# Minibinder replacements against peptide deformylase

The target is peptide deformylase from Octadecabacter.

Target sequence: MVTRNVRLWPDAVLSQVCAAVDVHDLSTGALIDDLFDTMYAANGRGLAAPQIGALKRVFVVDVTWKEGPRDPRVFVNPDVLSTSEAIIDMDEQCLSIPDLPMPVSRPDRVQLRWTNRDGQTETAWFDGMLARCIQHEFDHLNGTVIFDHQTPDARTELEAAYVS

Starting binder: RSDLLSEEEKEFLKYMIRKVKEVTGVDVSDYYSEDDYEQLALGAYRIFRKYVLKAIKENGSASEEDLEDLERLKRLSRKFPF

Folding the sequences together gives this model.
């Protein structure tokens, strides 16, 4: 059980595209454990590997644990296959951009393909908070943060609020 | 464990939603359902933060009450990172 420091904006690691991993490597298993330990300690609903300094295509989520029992989910080497046409606006607050919630528009449903912990390929549609968190964490694997979803003027204002 | 906010925290959030509407004209309950405490808290904090920062920029200061309310709302919103 090892918690890691969450990397904070404007850390360059948050802007990098992550590399695929072999799910069977012991280092991948250790990374997954570190992600969960760090996510729960930081009171998050998700955490992507670059947020703890690992440029690997892995993220974890648990969207129910604050209201009920834990339901940990692991996504290794994920791909977005499809998204709904319907768009939902929600306020998001990133662990790497603390104290700065901002509105983000995203599809309400996402179809993801990923490798599970056993090395099997899975495909499924997600909705609700799970779909929201999956899309948030998936962005991190491509060097995208919630600032990138803002208009240029909104981003300038938000970055000024963050620094102050 | 199943309840995200205490009754005291819910009362404070309701107070802040009304205050934000009064001082900014924005009603966060127009965007989020009244029982979505996470989105209400994040939305109220975002809008009130903008209001307080604008007051500081334009007037050089904000009231002690507004600064205290902002700090308390920020702490409430810390329950809800993604």
């Amino acid at each position: 059980m090892v918690t890691r420091n969450v990397r904070l904006w404007p850390d360059a690691v948050l802007s990098q595209v992550c590399a695929a991993v072999d799910v069977h490597d012991l280092s991948t298993g250790a990374l997954i454990d570190d992600l969960f330990d760090t996510m729960y300690a930081a009171n998050g609903r998700g955490l992507a590997a670059p947020q703890i300094g690992a440029l690997k295509r892995v993220f974890v989520v648990d969207v129910t644990w604050k209201e009920g029992p834990r339901d940990p989910r692991v996504f290794v080497n994920p791909d977005v296959l499809s998204t709904s046409e319907a768009i939902i606006d929600m306020d998001e607050q990133c662990l790497s951009i603390p104290d700065l919630p901002m509105p983000v528009s995203r599809p309400d449903r996402v179809q993801l393909r990923w490798t599970n912990r056993d090395g099997q390929t899975e495909t499924a549609w997600f909705d609700g908070m799970l779909a929201r968190c999956i899309q948030h964490e998936f962005d991190h694997l491509n060097g995208t943060v919630i600032f990138d979803h803002q208009t240029p003027d909104a981003r300038t204002e938000l970055e000024a609020a963050y620094v102050s | 464990r199943s309840d995200l906010l205490s009754e005291e925290e819910k009362e404070f959030l309701k107070y802040m939603i009304r205050k934000v509407k009064e001082v900014t004209g924005v009603d966060v309950s127009d965007y989020y359902s009244e029982d979505d405490y996470e989105q209400l808290a994040l939305g109220a904090y975002r809008i009130f933060r903008k209001y307080v920062l604008k007051a500081i920029k334009e007037n050089g200061s904000a009231s002690e009450e507004d600064l205290e309310d902002l700090e308390r709302l920020k702490r409430l919103s810390r329950k809800f990172p993604f």

Every structure and binding outcome here is computed, and none comes from a measurement.

## Trial 1: P81T/F82I

In the binder's terminal loop, P81 rests against target N43 and L95. F82 contacts target E92, R132, C133 and H136, and pairs its backbone with R45 and Q93.

The pair is expected to enhance affinity, and this design becomes the parent for further replacements. T81 hydrogen-bonds to target Q93 and, through its backbone, to R45. I82 adds a backbone bond to target G46 and trades R132 for M129. The added bonds may seat the tail better, though neither replacement can be credited alone.

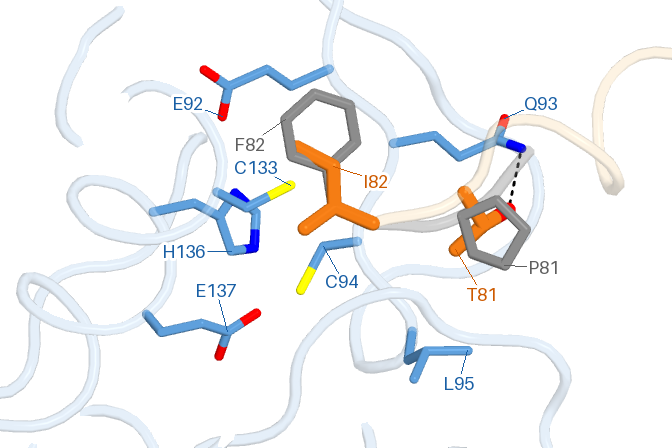
P81T/F82I, with old side chains in gray, new ones in orange and target residues, including Q93, L95 and H136, in blue. Throughout, dashed lines are the polar contacts of just the one model drawn; only those that persist from model to model count as bonds in the text.

## Trial 2: R49Y/K79Y/I82V

Binder R49, in helix 2, bonds to the backbone of target A161. K79, in helix 3, reaches target K66 through its own backbone, and I82 nestles against target M129, C133 and H136.

A large reduction in affinity is expected, so the parent stays. The binder cannot be placed reliably, leaving no contacts to explain the loss.

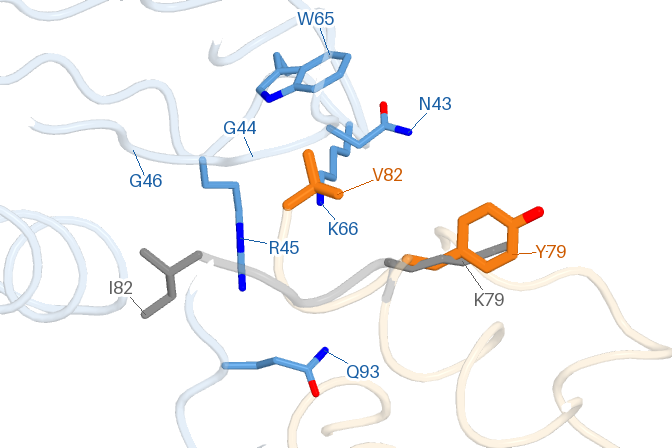
I82V and K79Y overlaid on the parent's pose, near target R45, K66 and Q93.

## Trial 3: E38P/L42N

In binder helix 2, E38 forms a salt bridge with target R45, while L42 lies against target D91, Q93 and P101.

This combination is expected to reduce affinity sharply and is dropped. The bridge disappears, and N42 no longer reaches target Q93. Lost charge pairing and poorer nonpolar packing are plausible causes, and proline may also disturb the helix.

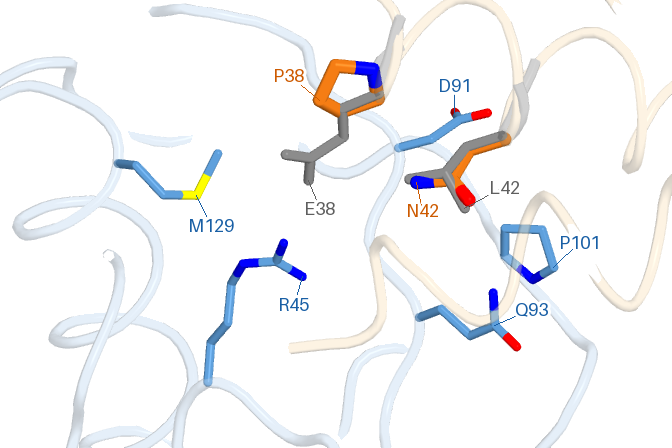
E38P/L42N beside target R45, D91, Q93 and P101.

## Trial 4: L4E/K79R/I82L

Binder loop residue L4 touches target K66 and E67. K79 bonds to target K66, and I82 contacts target E92, M129, C133 and H136.

Affinity is expected to fall, and the parent is retained. R79 preserves the backbone bond, but E4 loses target K66 and L82 loses target M129 and C133. Leucine's different branching may fit this pocket less well than isoleucine's.

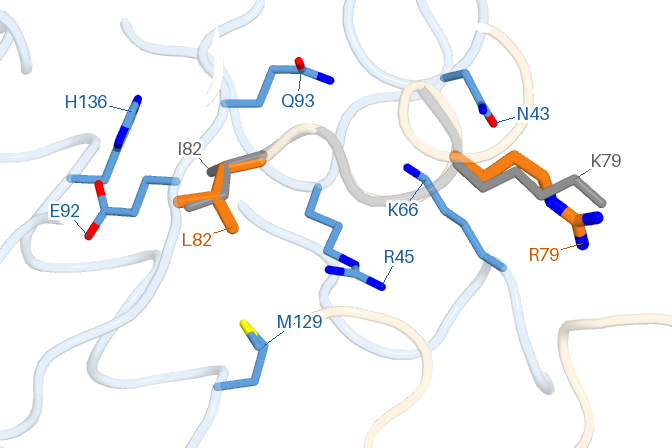
I82L and K79R with target K66, E92, M129 and H136.

## Trial 5: R46K/K50L/K74M

On binder helix 2, R46 forms a salt bridge with target D91 and touches P101 and P103, while K50 pairs with target E157. K74, on helix 3, lies against target D99.

These replacements are expected to reduce affinity and are not kept. K46 still bridges target D91 but misses P103, L50 has no stable partner, and M74 stays against target D99. The missing E157 bridge and lysine's shorter reach could both contribute.

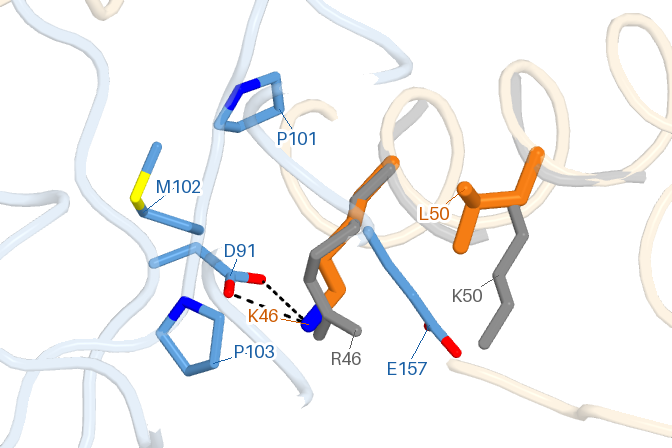
R46K and K50L near target D91, P103 and E157.

## Trial 6: R49L/F80D

Binder R49 touches and hydrogen-bonds to target A161. F80, in helix 3, bonds through its backbone to target R45.

Expected affinity drops steeply, and the parent stands. No dependable bound arrangement emerges. Exchanging an aromatic ring for a small acid might unsettle the helix leading into the tail, but this trial cannot separate the two replacements.

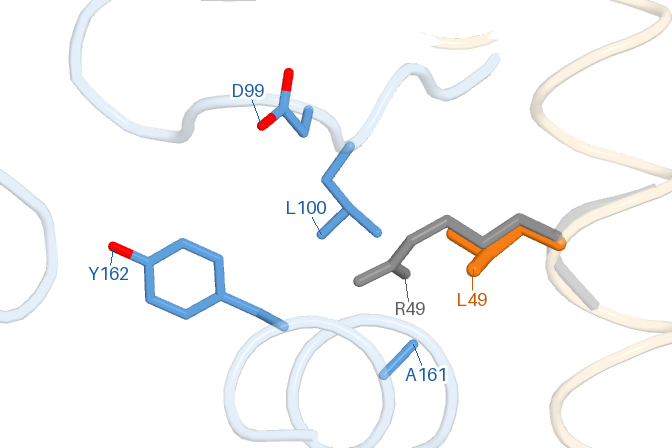
R49L superimposed on the parent's pose, with target D99, L100, A161 and Y162.

## Trial 7: E38S/R78T/K79R

Binder E38 and helix 3 residue R78 form salt bridges with target R45 and D99, respectively. K79 has its backbone bond to target K66.

The variant is set aside, as it is expected to reduce affinity greatly. S38 has no lasting contact and T78 only grazes the target. R79 adds a backbone bond to target R45, which apparently cannot offset losing both bridges and the bond from binder S77 to target Q93.

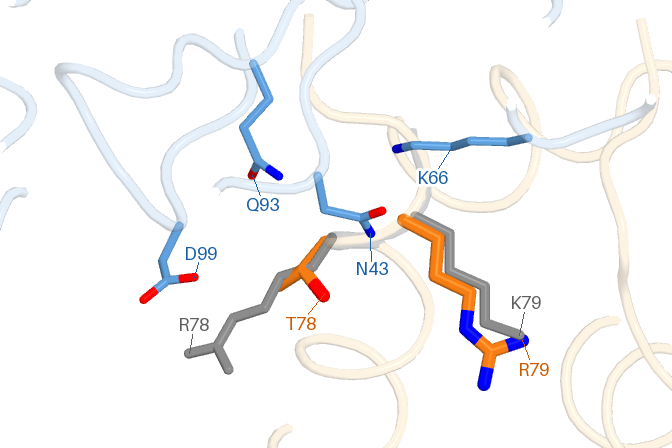
R78T and K79R beside target K66, Q93 and D99.

## Trial 8: K50E/R78D/K79V

Binder K50 and R78 pair with the target acids E157 and D99, and the K79 backbone bonds to target K66.

Reduced affinity is expected, so nothing carries forward. V79 keeps the backbone bond, but E50 disengages and D78 puts a negative charge near target D99. Reversing the charges probably turns attraction into repulsion along this acidic surface.

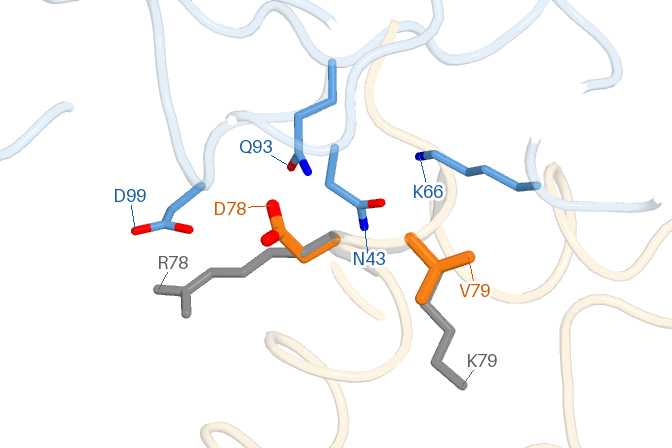
R78D and K79V with target K66, Q93 and D99.

## Trial 9: L4H/Y31N/E38Q

Binder L4 contacts target K66 and E67, loop residue Y31 has no regular partner, and E38 pairs with target R45.

Together they are expected to reduce affinity, leaving the parent in place. H4 retains both contacts and N31 remains off the interface, while Q38 merely brushes target R45, M90 and M129. Glutamine resembles glutamate in size, so the missing charge is a likely contributor.

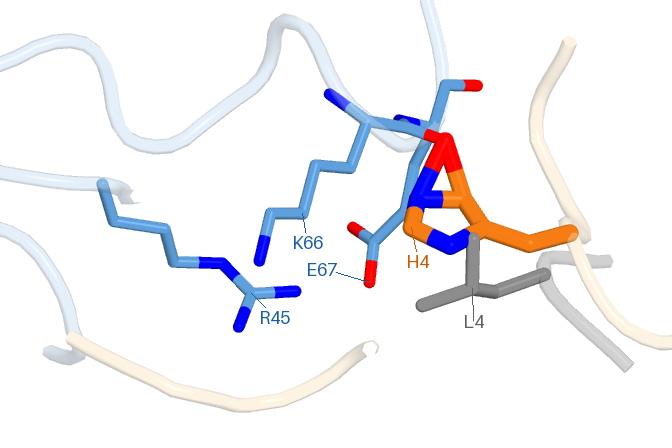
L4H near target R45, K66 and E67.

## Trial 10: L4F/E38P/Y45R

Binder L4 sits against target K66 and E67, and E38 bridges to target R45. Y45, in binder helix 2, covers target D99 and P101 and bonds to the D99 backbone.

The expected loss of affinity is large, and the set is discarded. F4 keeps leucine's partners, but P38 loses the bridge. The binder's new R45 still bonds to target D99 without lying against it. Both the lost bridge and the lost aromatic surface may matter.

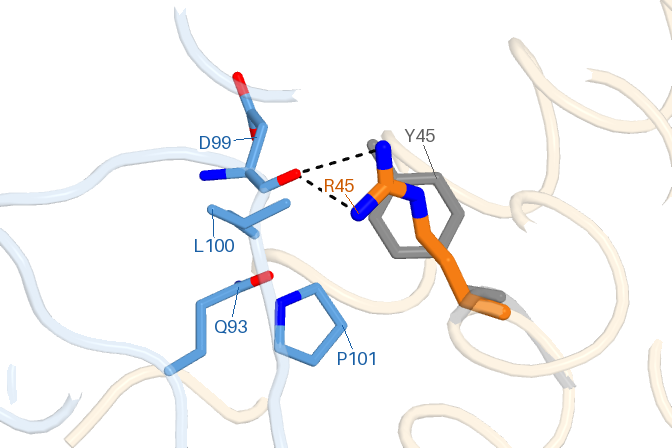
Y45R beside target Q93, D99, L100 and P101.

## Trial 11: R1S/G43V/R49L

At the binder's N terminus, R1 touches target E67. In helix 2, G43 scarcely reaches target D91, and R49 bonds to target A161.

This set is expected to enhance affinity, and it becomes the new parent. V43 now sits against target D91, although S1 loses its contact and L49 only skims target D99 and L100. Valine may fill a gap and stiffen the helix relative to glycine, but its effect is not isolated. Since R49L is tolerated here, F80D looks the likelier cause of the loss in trial 6.

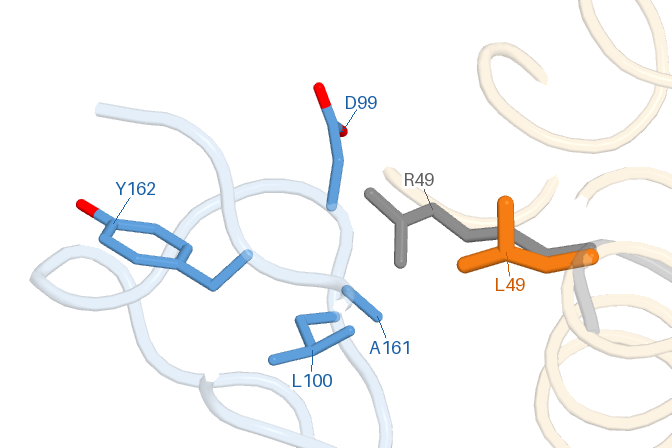
R49L with target D99, L100, A161 and Y162.

## Trial 12: E38K/R46A/F80D

Binder E38 and R46 form salt bridges with target R45 and D91, respectively. The F80 backbone also bonds to target R45.

Affinity is expected to be much lower, so the parent remains. The prediction settles on no trustworthy placement. Chemically, K38 could repel target R45 and A46 cannot form a bridge. F80D also recurs from trial 6, where placement was equally unresolved.

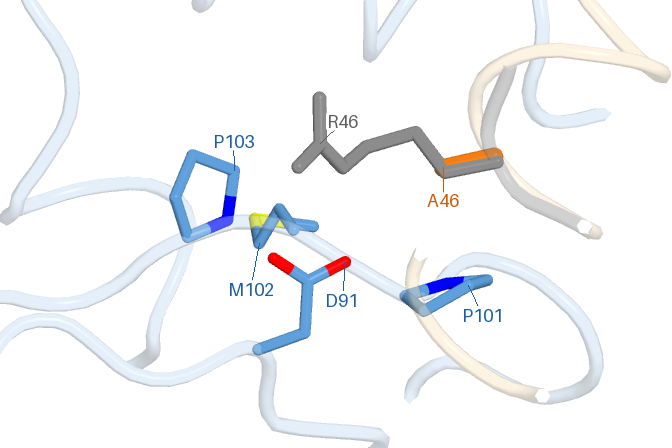
R46A laid over the parent's pose, near target D91, P101 and P103.

## Trial 13: V43K/K79Y

Binder V43 rests on target D91, and K79 bonds through its backbone to target K66.

The pair is expected to reduce affinity and is not adopted. Y79 maintains the bond, whereas K43 hardly meets target D91 despite their opposite charges. This suggests that compact packing suits position 43 better than a long, flexible cation.

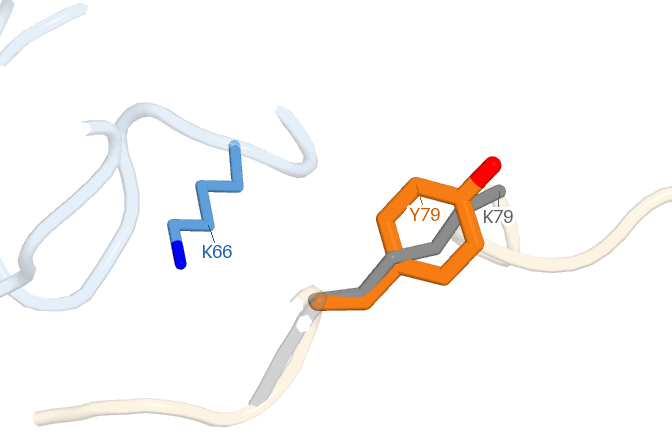
K79Y beside target K66.

## Trial 14: Y32L/K79A

Binder loop residue Y32 makes glancing contact with target D89, while the K79 backbone holds target K66.

Expected affinity is essentially unchanged, and the parent is kept. L32 has no persistent contact, and A79 makes the same backbone bond. Neither original side chain seems to contribute much to the interface.

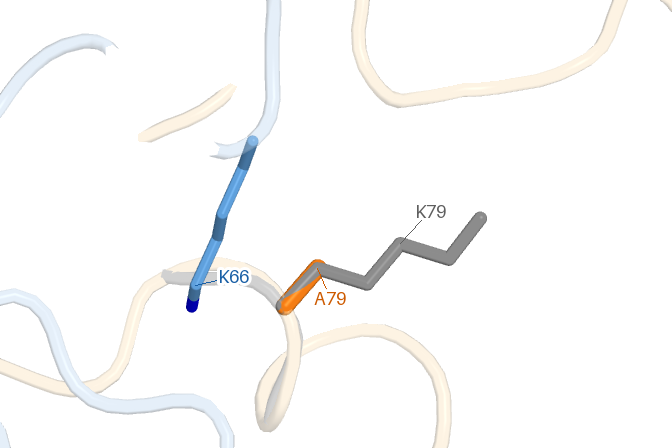
K79A next to target K66.

## Trial 15: L4V/K74H

Binder L4 lies against target K66 and E67, and K74 against target D99.

A reduction in affinity is expected, so neither replacement is retained. V4 keeps the same partners and H74 gains a hydrogen bond to target D99, but binder R78 loses its salt bridge to that residue. Histidine may be displacing a more valuable interaction.

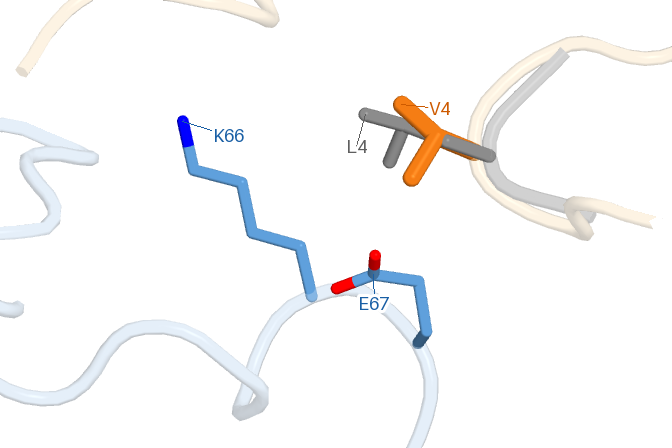
L4V with target K66 and E67.

## Final design: R1S/G43V/R49L/P81T/F82I

The best design comes from trial 11 and includes the replacements from trial 1. Together they are expected to enhance affinity greatly over the start, and the interface is predicted with confidence.

Final binder: SSDLLSEEEKEFLKYMIRKVKEVTGVDVSDYYSEDDYEQLALVAYRIFLKYVLKAIKENGSASEEDLEDLERLKRLSRKFTI

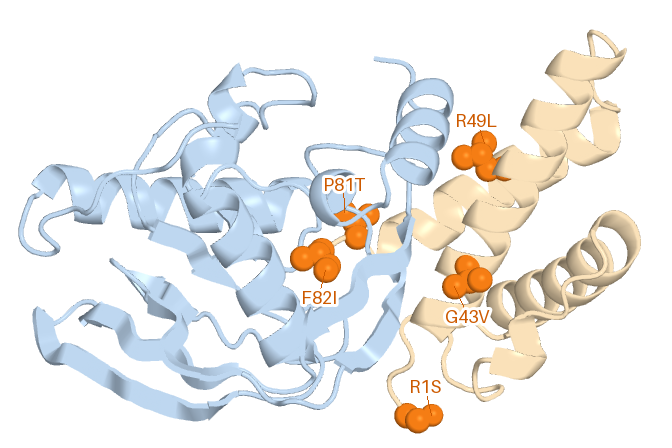
The final complex, with the target in pale blue, the binder in pale orange and side chains that differ from the start as orange spheres.

## What the target wants from a binder

The predictions favor a binder tail whose backbone bonds to target R45, G46 and Q93. A small hydroxyl-bearing threonine suits position 81, and isoleucine at 82 reaches target M129 and C133 where leucine does not. Along helix 2, they favor nonpolar L42, compact V43 and aromatic Y45, which together cover target D91, D99 and P101.

They also favor complementary charges: an acid at binder 38 for target R45, and bases at binder 46, 50 and 78 for target D91, E157 and D99. Binder position 79 works through its backbone and tolerates alanine.

Because replacements always come in groups, these individual preferences remain inferences. The predictions argue against removing or reversing the paired charges, placing aspartate at binder 80, or gaining a hydrogen bond at the cost of a neighboring salt bridge.